The target is XisI, a cyanobacterial DNA element excision controlling factor: MDKLTEYSAIIRRILAEYVQLCNHRPNQDIETFLIVDEPNGHYIWMNLGWQKGDRITGMTVYIRLQNGKICIEEDWTENGIANDLVGAGINKEDIVLAFHEPKMRQYTDFAAAS

The starting binder is an antibody Fv: VH: QVQLVQSGAEVKKPGASVKVSCKASGYTFTDYNMHWVRQAPGQGLEWMGFIRPFFGYTKYHQNFKDRVTMTRDTSISTAYMELSRLRSDDTAVYYCARGTFIVSGLDLLAYWGQGTTVTVSS VL: DIVMSQSPSSLSASVGDRVTITCKSSQSVFYIFVNIDLLAWYQQKPGKSPKLLIYWAFIRASGVPDRFSGSGSGTDFTLTISSLQPEDFATYYCQQSSNLLTFGQGTKLEIK

Predicted complex (target, then binder):
């Protein structure tokens, strides 16, 4: 199994575990789900619903698997999804914090380019 | 079903090393973290660390990081824990325990090996 | 490390008794984003491996009798055995997974 196939499987599993936890005590007014475009390498942890009259819509995590890199486009988790990826065995050099401007990525432990 | 079968009891002298094995069956070995937990006589459970078998990623508790090495052989679905520079207070039962989640901060230890007694005496 | 303190360290009880064991963490083990407490309870009989009883503070693991229940949140957690059976005499451990893994020191439950 090649590296990209394994990275895709790990991304899906991490996001699916979070979605499962969010749905363990389902909020009738908020749905949490995983959106995957496997051929094009898009992985989204999505929330939709209502909370006390306020519309809840948005992604908690958005990951793209591009050019052998895992590009984190959106991450609202407390622990940081990049740390979960490293803990699952993904190489830090293959992770891009894409929500940072490219010039700012050099000040992290992660990859500067996708 | 899921089974974790550990190697037999060991008697060691201070300064030696011990390597405990944990053979897994009944599941895809590389899909789950393998944790190591020890228990000294009459004492509680002490978490030592884990290995992610697919890539061999490890994380060790600070108390053991200078002396413990966790490895695996995926061809025989076996995890190993080696503890070096043994002291008498390393006398304990050593358990392997399989995780449930890839995210280690969410993990649950639902499946345990039978334990391996390691005795360190002069 | 998050320190997990159990109370009492040991207790004696009779079959049929209701038993309560407490566990206190030095920091909250509540993961607000997924709305769960990352706390588990284990049972260990002499000479045996630990057995998972309760996870996420109150969910019984498969095959665990309904006389076992968990409660609490944040830093304060309780394991309750509603009507003690002979096979329940064991040592009980709480465990957090919010930051690494840490076990409580254990509570030994003995027959009176």
């Amino acid at each position: 199994m090649d590296k990209l196939t394994e990275y895709s499987a790990i991304i899906r599993r991490i996001l699916a575990e979070y979605v499962q936890l969010c749905n363990h005590r389902p909020n009738q007014d908020i749905e949490t789900f995983l959106i995957v475009d496997e051929p094009n390498g898009h992985y989204i942890w999505m929330n939709l619903g209502w909370q006390k009259g306020d519309r809840i819509t948005g992604m908690t995590v958005y990951i793209r698997l591009q050019n052998g890199k895992i590009c984190i486009e959106e991450d609202w988790t407390e622990n940081g999804i990049a740390n979960d990826l490293v803990g699952a065995g993904i190489n830090k050099e293959d992770i891009v914090l894409a929500f940072h401007e490219p010039k700012m990525r050099q000040y992290t432990d992660f990859a500067a380019a996708s | 079903q899921v089974q974790l079968v550990q190697s037999g009891a060991e008697v060691k002298k201070p300064g030696a090393s011990v390597k405990v094995s944990c053979k897994a069956s009944g599941y895809t070995f590389t899909d789950y973290n393998m944790h190591w937990v020890r228990q000294a006589p009459g004492q509680g459970l002490e978490w030592m660390g884990f290995i992610r078998p697919f890539f061999g990623y490890t994380k060790y508790h600070q108390n053991f990081k200078d002396r413990v090495t966790m490895t695996r052989d995926t061809s025989i679905s076996t995890a190993y824990m080696e503890l070096s520079r043994l002291r008498s207070d390393d006398t304990a039962v050593y358990y392997c325990a399989r995780g449930t989640f890839i995210v280690s901060g969410l993990d649950l230890l639902a499946y345990w090996g039978q334990g391996t007694t390691v005795t360190v005496s002069s | 490390d998050i320190v997990m303190s159990q109370s009492p360290s040991s207790l004696s009880a009779s079959v049929g008794d209701r038993v309560t064991i407490t566990c206190k963490s030095s920091q909250s083990v509540f993961y607000i984003f997924v709305n769960i407490d990352l706390l588990a309870w284990y049972q260990q009989k002499p000479g045996k491996s630990p057995k998972l009883l309760i996870y996420w503070a109150f969910i019984r693991a498969s095959g665990v009798p309904d006389r076992f229940s968990g409660s609490g949140s944040g830093t304060d957690f309780t394991l309750t055995i509603s009507s003690l059976q002979p096979e329940d005499f064991a040592t009980y451990y709480c465990q957090q997974s919010s930051n690494l893994l840490t076990f409580g020191q254990g509570t030994k439950l003995e027959i009176k």

The site is largely helical. One stretch of the target presents I10, I14, Y18 and L21 among the charged E6, R13 and E17. It is joined by W45, the T77–N79 loop and the V86–G89 segment, whose small residues leave the backbone accessible. Numbering is sequential along each chain, with no antibody scheme. All structures and outcomes here are model predictions, and none comes from an experiment.

## Trial 1: heavy Y32→L

The starting design is the current lead, but the model cannot place it reliably, so the contacts of heavy Y32 in CDR-H1 are unknown. With leucine there, the design ranks about the same and is set aside. The new side chain only grazes target R13, probably too little to matter.

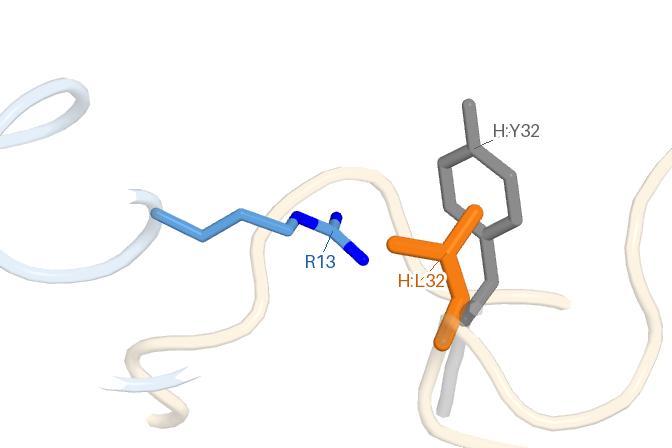
Heavy Y32→L near target R13, with the old side chain gray, the new one orange and target residues blue. Throughout, dashed lines are the polar contacts of just the one model drawn; the text follows the consensus of the predictions, so the two can differ.

## Trial 2: heavy I102→L

This replacement moves a side-chain branch in CDR-H3, where the isoleucine has no established contacts. It scores level with the current lead, so isoleucine stays. The pose remains uncertain, though a tie is reasonable for residues so alike in size and hydrophobicity.

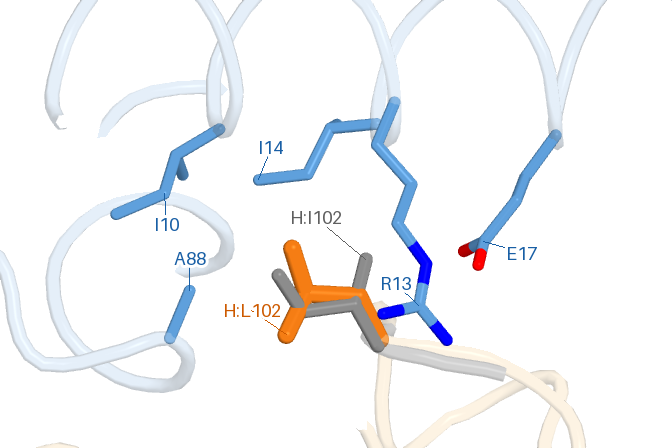
Heavy I102→L with target I10, R13, I14, E17 and A88.

## Trial 3: heavy I102→S

The same isoleucine becomes a small, polar serine. The variant ranks worse and is dropped. Losing hydrophobic bulk may be the cause, but neither design has a dependable pose to confirm it.

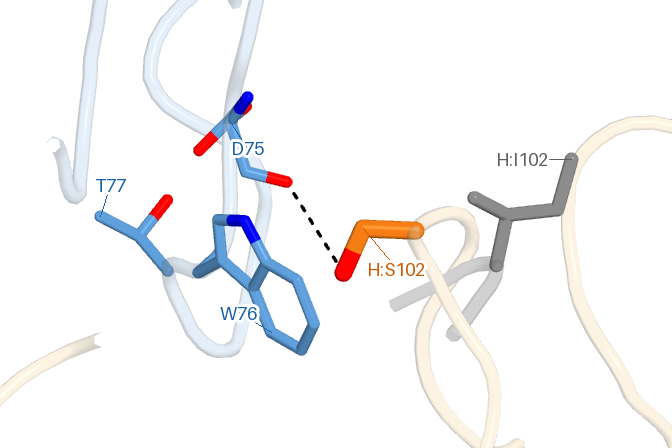
Heavy I102→S near target D75, W76 and T77, with the old binder laid onto the new pose.

## Trial 4: heavy F101→Y

Tyrosine adds a hydroxyl to heavy F101, another CDR-H3 residue with unresolved partners. The ranking hardly moves, and phenylalanine is retained. The placement is still too doubtful to explain the result.

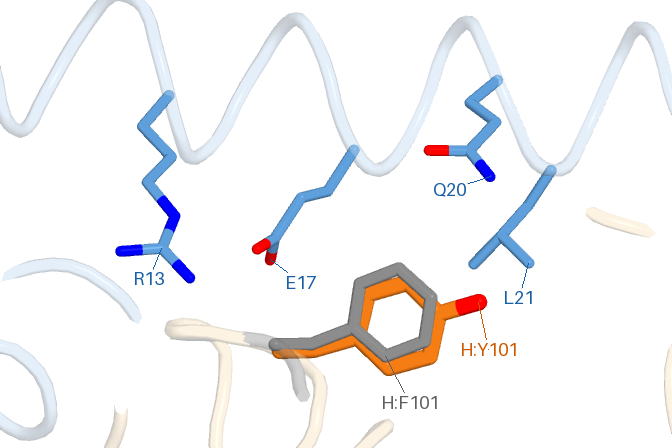
Heavy F101→Y with target R13, E17, Q20 and L21.

## Trial 5: heavy F54→Y + F55→S

Two adjacent CDR-H2 phenylalanines, with contacts as yet unknown, become more polar. Together the replacements score about even with the current lead, and neither is kept. No reliable pose emerges, and their separate effects cannot be read.

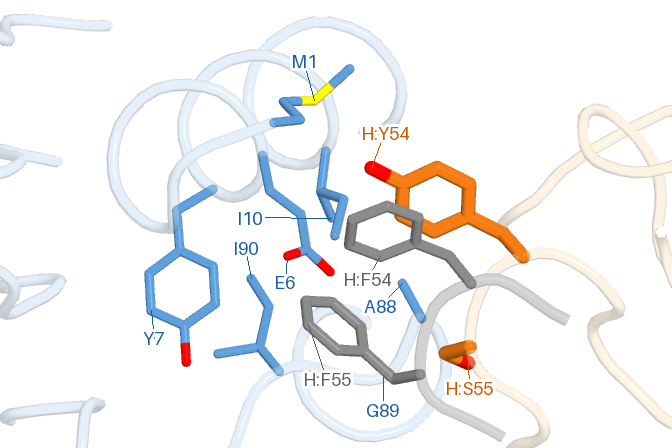
Heavy F54→Y + F55→S among target residues including M1, E6, I10, A88 and G89.

## Trial 6: light F33→V

In CDR-L1, a phenylalanine with no defined contacts gives way to the smaller valine. By the model, this variant is more likely to bind, and it becomes the current lead.

The complex now has a credible pose. Light V33 rests against target W45, T77 and E78, and its backbone hydrogen-bonds to E78. A compact hydrophobic group plausibly fits where the ring is too bulky.

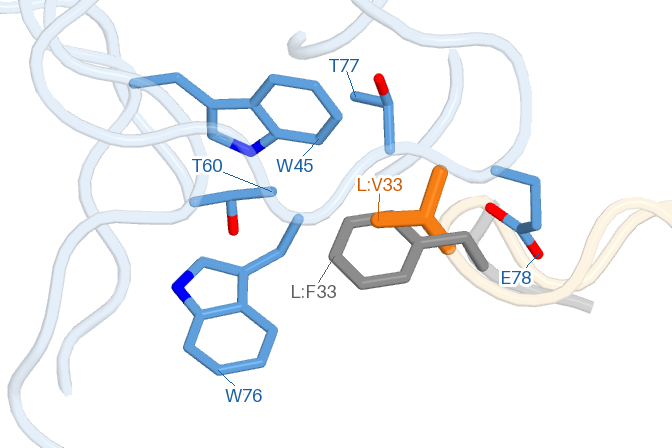
Light F33→V with target W45, T60, W76, T77 and E78.

## Trial 7: heavy F55→S + G105→R

Heavy F55 lies against target E6, I10, A88 and G89, while heavy G105 in CDR-H3 makes no consistent contact. The pair scores above the current lead, and both replacements carry forward.

Heavy R105 forms a salt bridge with target E78, and heavy S55 just brushes A88 and G89. Light I32 and V33 lose their backbone hydrogen bonds to E78. The charge pair is a tempting explanation, but neither replacement is tested alone, and trial 5 has a different background.

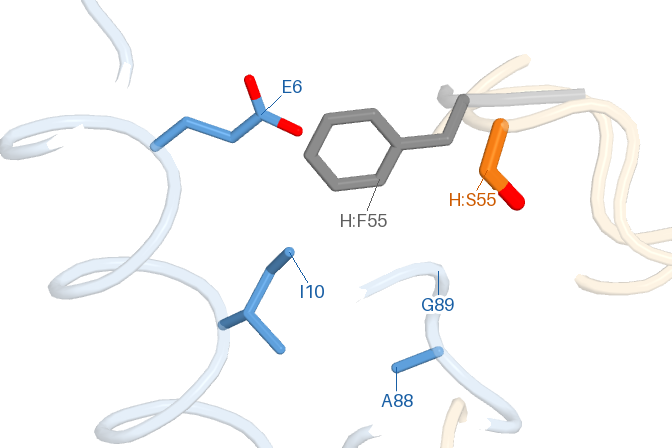
Heavy F55→S with target E6, I10, A88 and G89.

## Trial 8: heavy R52→N

Heavy R52 in CDR-H2 leans on target A88. Asparagine here is predicted to stabilize the complex and joins the current lead. It hydrogen-bonds to the A88 backbone, while heavy Y57 gains contact with target V86. A short amide probably matches this exposed backbone better than a long, charged side chain.

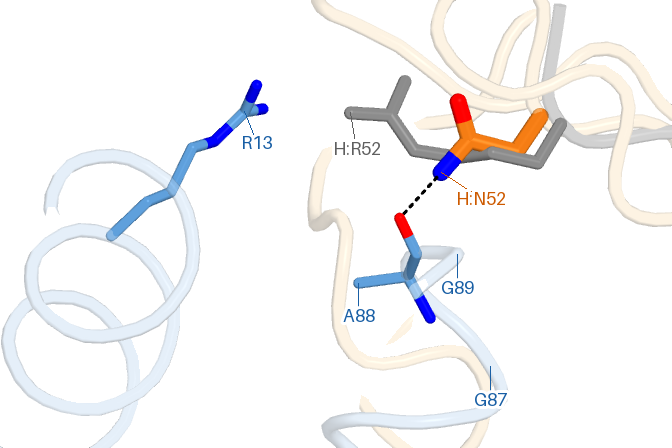
Heavy R52→N with target R13, G87, A88 and G89.

## Trial 9: light S98→Y

Light S98 in CDR-L3 has no lasting contact with the target. Tyrosine leaves the ranking essentially unchanged and is not adopted. It does hydrogen-bond to target E78, but such a bond may only repay the cost of displacing water.

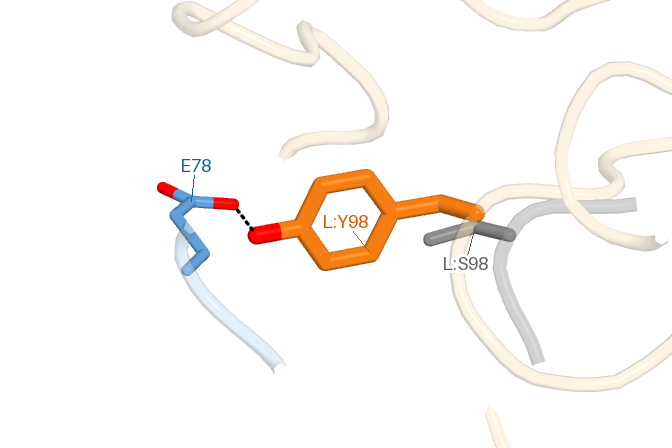
Light S98→Y beside target E78.

## Trial 10: heavy N52→S + Y57→L

In CDR-H2, heavy N52 bonds to the backbone of target A88, and heavy Y57 covers V86 and G87. The double replacement scores below the current lead and is discarded. Serine makes no steady contact, and leucine reaches only G87. Both seem too short to do their predecessors' jobs, though either loss could account for the drop.

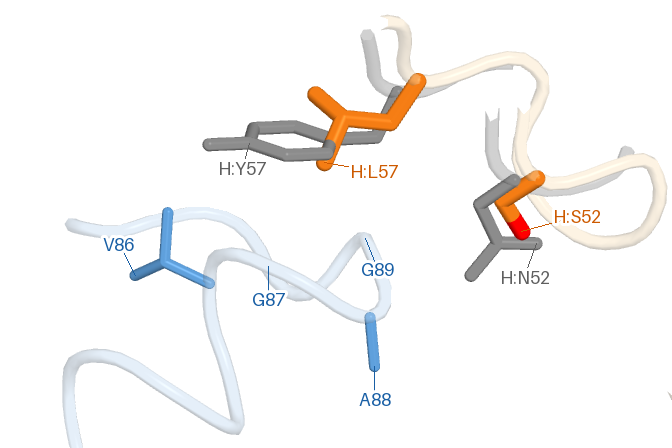
Heavy N52→S + Y57→L with target V86, G87, A88 and G89.

## Trial 11: heavy F101→K

The ring of heavy F101 sits on target E17 and L21. With lysine in its place, the design is far less likely to bind, by the model, so phenylalanine stays. The variant cannot be placed with confidence. Lysine could in principle pair with E17, but this result and the earlier tolerance of tyrosine suggest that the position needs a broad nonpolar face.

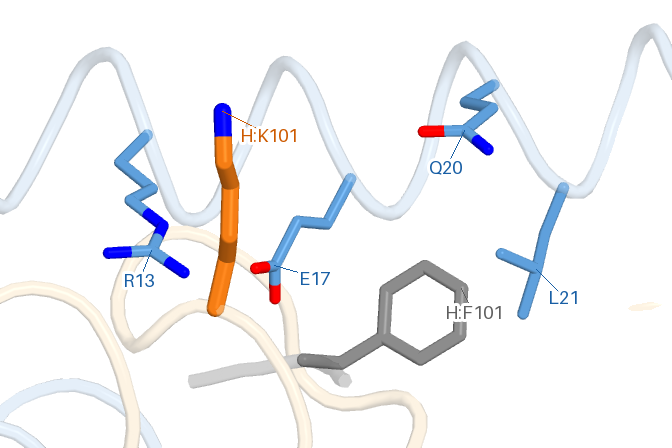
Heavy F101→K with target R13, E17, Q20 and L21, the variant laid onto the earlier design's pose.

## Trial 12: light I32→V

Light I32 in CDR-L1 makes only glancing contact with target E78. Trimming it to valine ranks about the same, leaving the current lead in place. Valine settles against E78 somewhat more, but the two branched side chains appear interchangeable here.

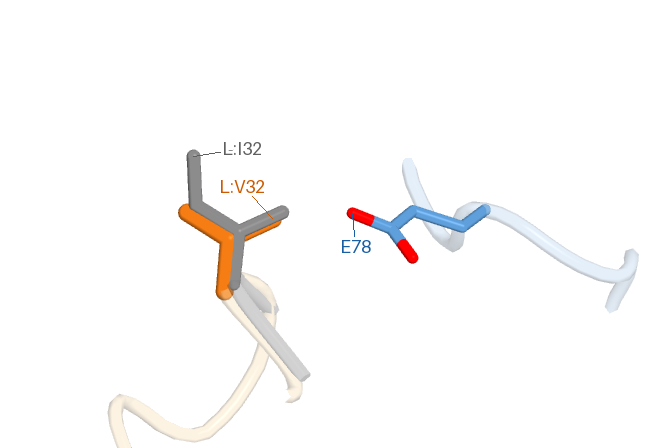
Light I32→V beside target E78.

## Trial 13: heavy S55→T

In the current lead, heavy S55 touches target G89. Threonine ranks better and is kept. It contacts both A88 and G89 and hydrogen-bonds to the A88 backbone, although heavy I102 loses its own contact with A88. Serine also has a hydroxyl, so the extra methyl group may help by orienting it and adding a little packing.

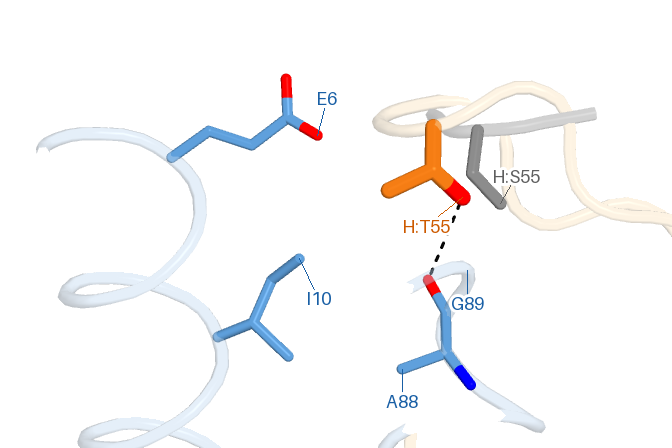
Heavy S55→T with target E6, I10, A88 and G89.

## Trial 14: light V34→I + W56→N

Light V34 in CDR-L1 nestles against target Y18 and L21, and light W56 in CDR-L2 covers L21 and H24. Replacing both is predicted to destabilize the complex greatly, and the current lead stands.

The pose shifts: light I34 now meets target W76, which light N56 barely reaches. Light V33 loses target Y18, and light N35 loses R25. Removing the large ring, crowding position 34, or both could dislodge the light chain from this patch.

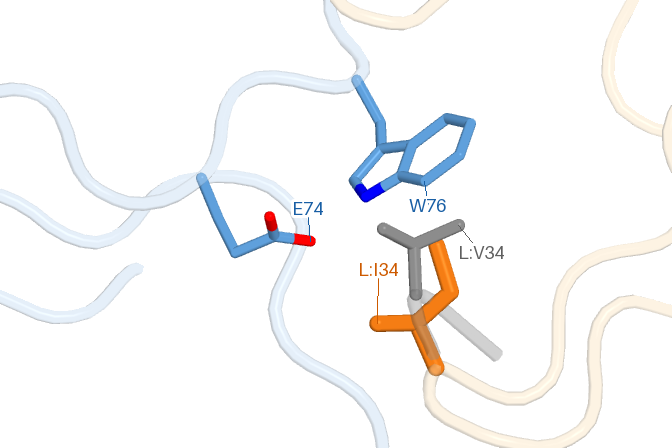
Light V34→I near target E74 and W76, with the old binder laid onto the new pose.

## Trial 15: heavy I102→Y

Heavy I102 lies on target R13 and I14, with its backbone hydrogen-bonded to E17. Tyrosine scores below the current lead and is not carried forward.

The ring keeps those contacts and adds target I10 and A88. Heavy D31 also gains a salt bridge to R13, and heavy V103 reaches E17 and D84. However, heavy Y57 loses target V86, and light I36 loses L21. The extra bulk may disturb the fit elsewhere, but the contacts alone do not explain the drop.

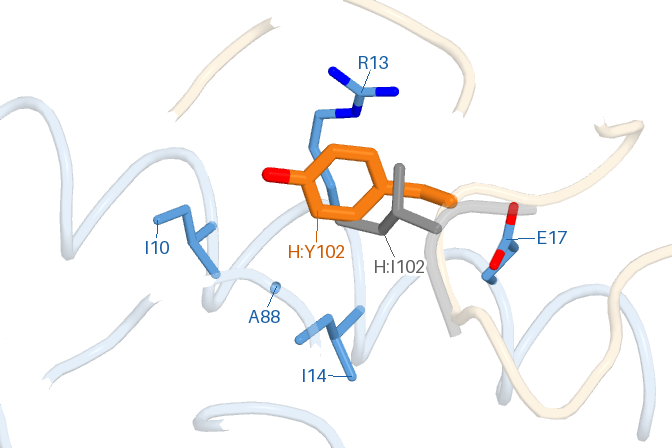
Heavy I102→Y with target I10, R13, I14, E17 and A88.

## The resulting design

The best design comes from trial 13 and ranks far better than the start, with a confidently predicted interface. It carries light F33→V and heavy R52→N + F55→T + G105→R.

Its sequence is: VH: QVQLVQSGAEVKKPGASVKVSCKASGYTFTDYNMHWVRQAPGQGLEWMGFINPFTGYTKYHQNFKDRVTMTRDTSISTAYMELSRLRSDDTAVYYCARGTFIVSRLDLLAYWGQGTTVTVSS VL: DIVMSQSPSSLSASVGDRVTITCKSSQSVFYIVVNIDLLAWYQQKPGKSPKLLIYWAFIRASGVPDRFSGSGSGTDFTLTISSLQPEDFATYYCQQSSNLLTFGQGTKLEIK

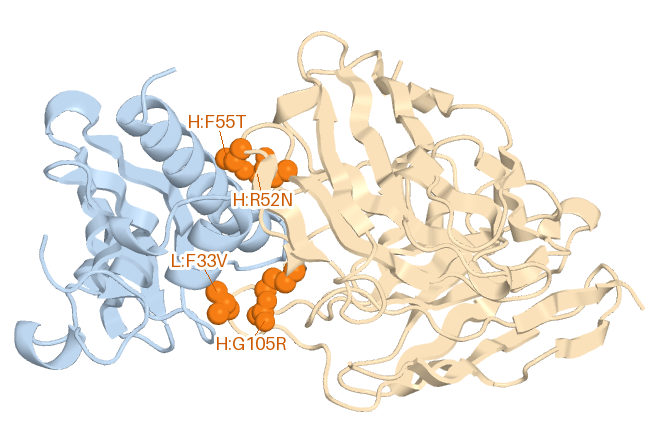
The whole final complex, with the target pale blue, the binder pale orange and side chains that differ from the start as orange spheres.

The predictions favor hydrophobic cover over target I14, Y18 and L21, supplied by heavy F101, I102, V103 and L106 and light Y31, V34, I36 and W56. Target E17 is met by backbone hydrogen bonds from heavy I102 and V103. An aromatic ring suits heavy 101, a medium aliphatic side chain suits heavy 102, and a compact valine suits light 33 beside target W45.

At target V86–G89, the model prefers short polar residues that reach the A88 backbone, namely heavy N52 and T55, with heavy Y57 alongside. Support for heavy R105 is less direct: it arrives in a pair, and in the final model it rests on target N79 without the E78 salt bridge.

The predictions argue against lysine at heavy 101, serine or tyrosine at heavy 102, and the pairs heavy N52→S + Y57→L and light V34→I + W56→N. They favor side chains sized to their patch, and added contacts alone do not ensure a better rank.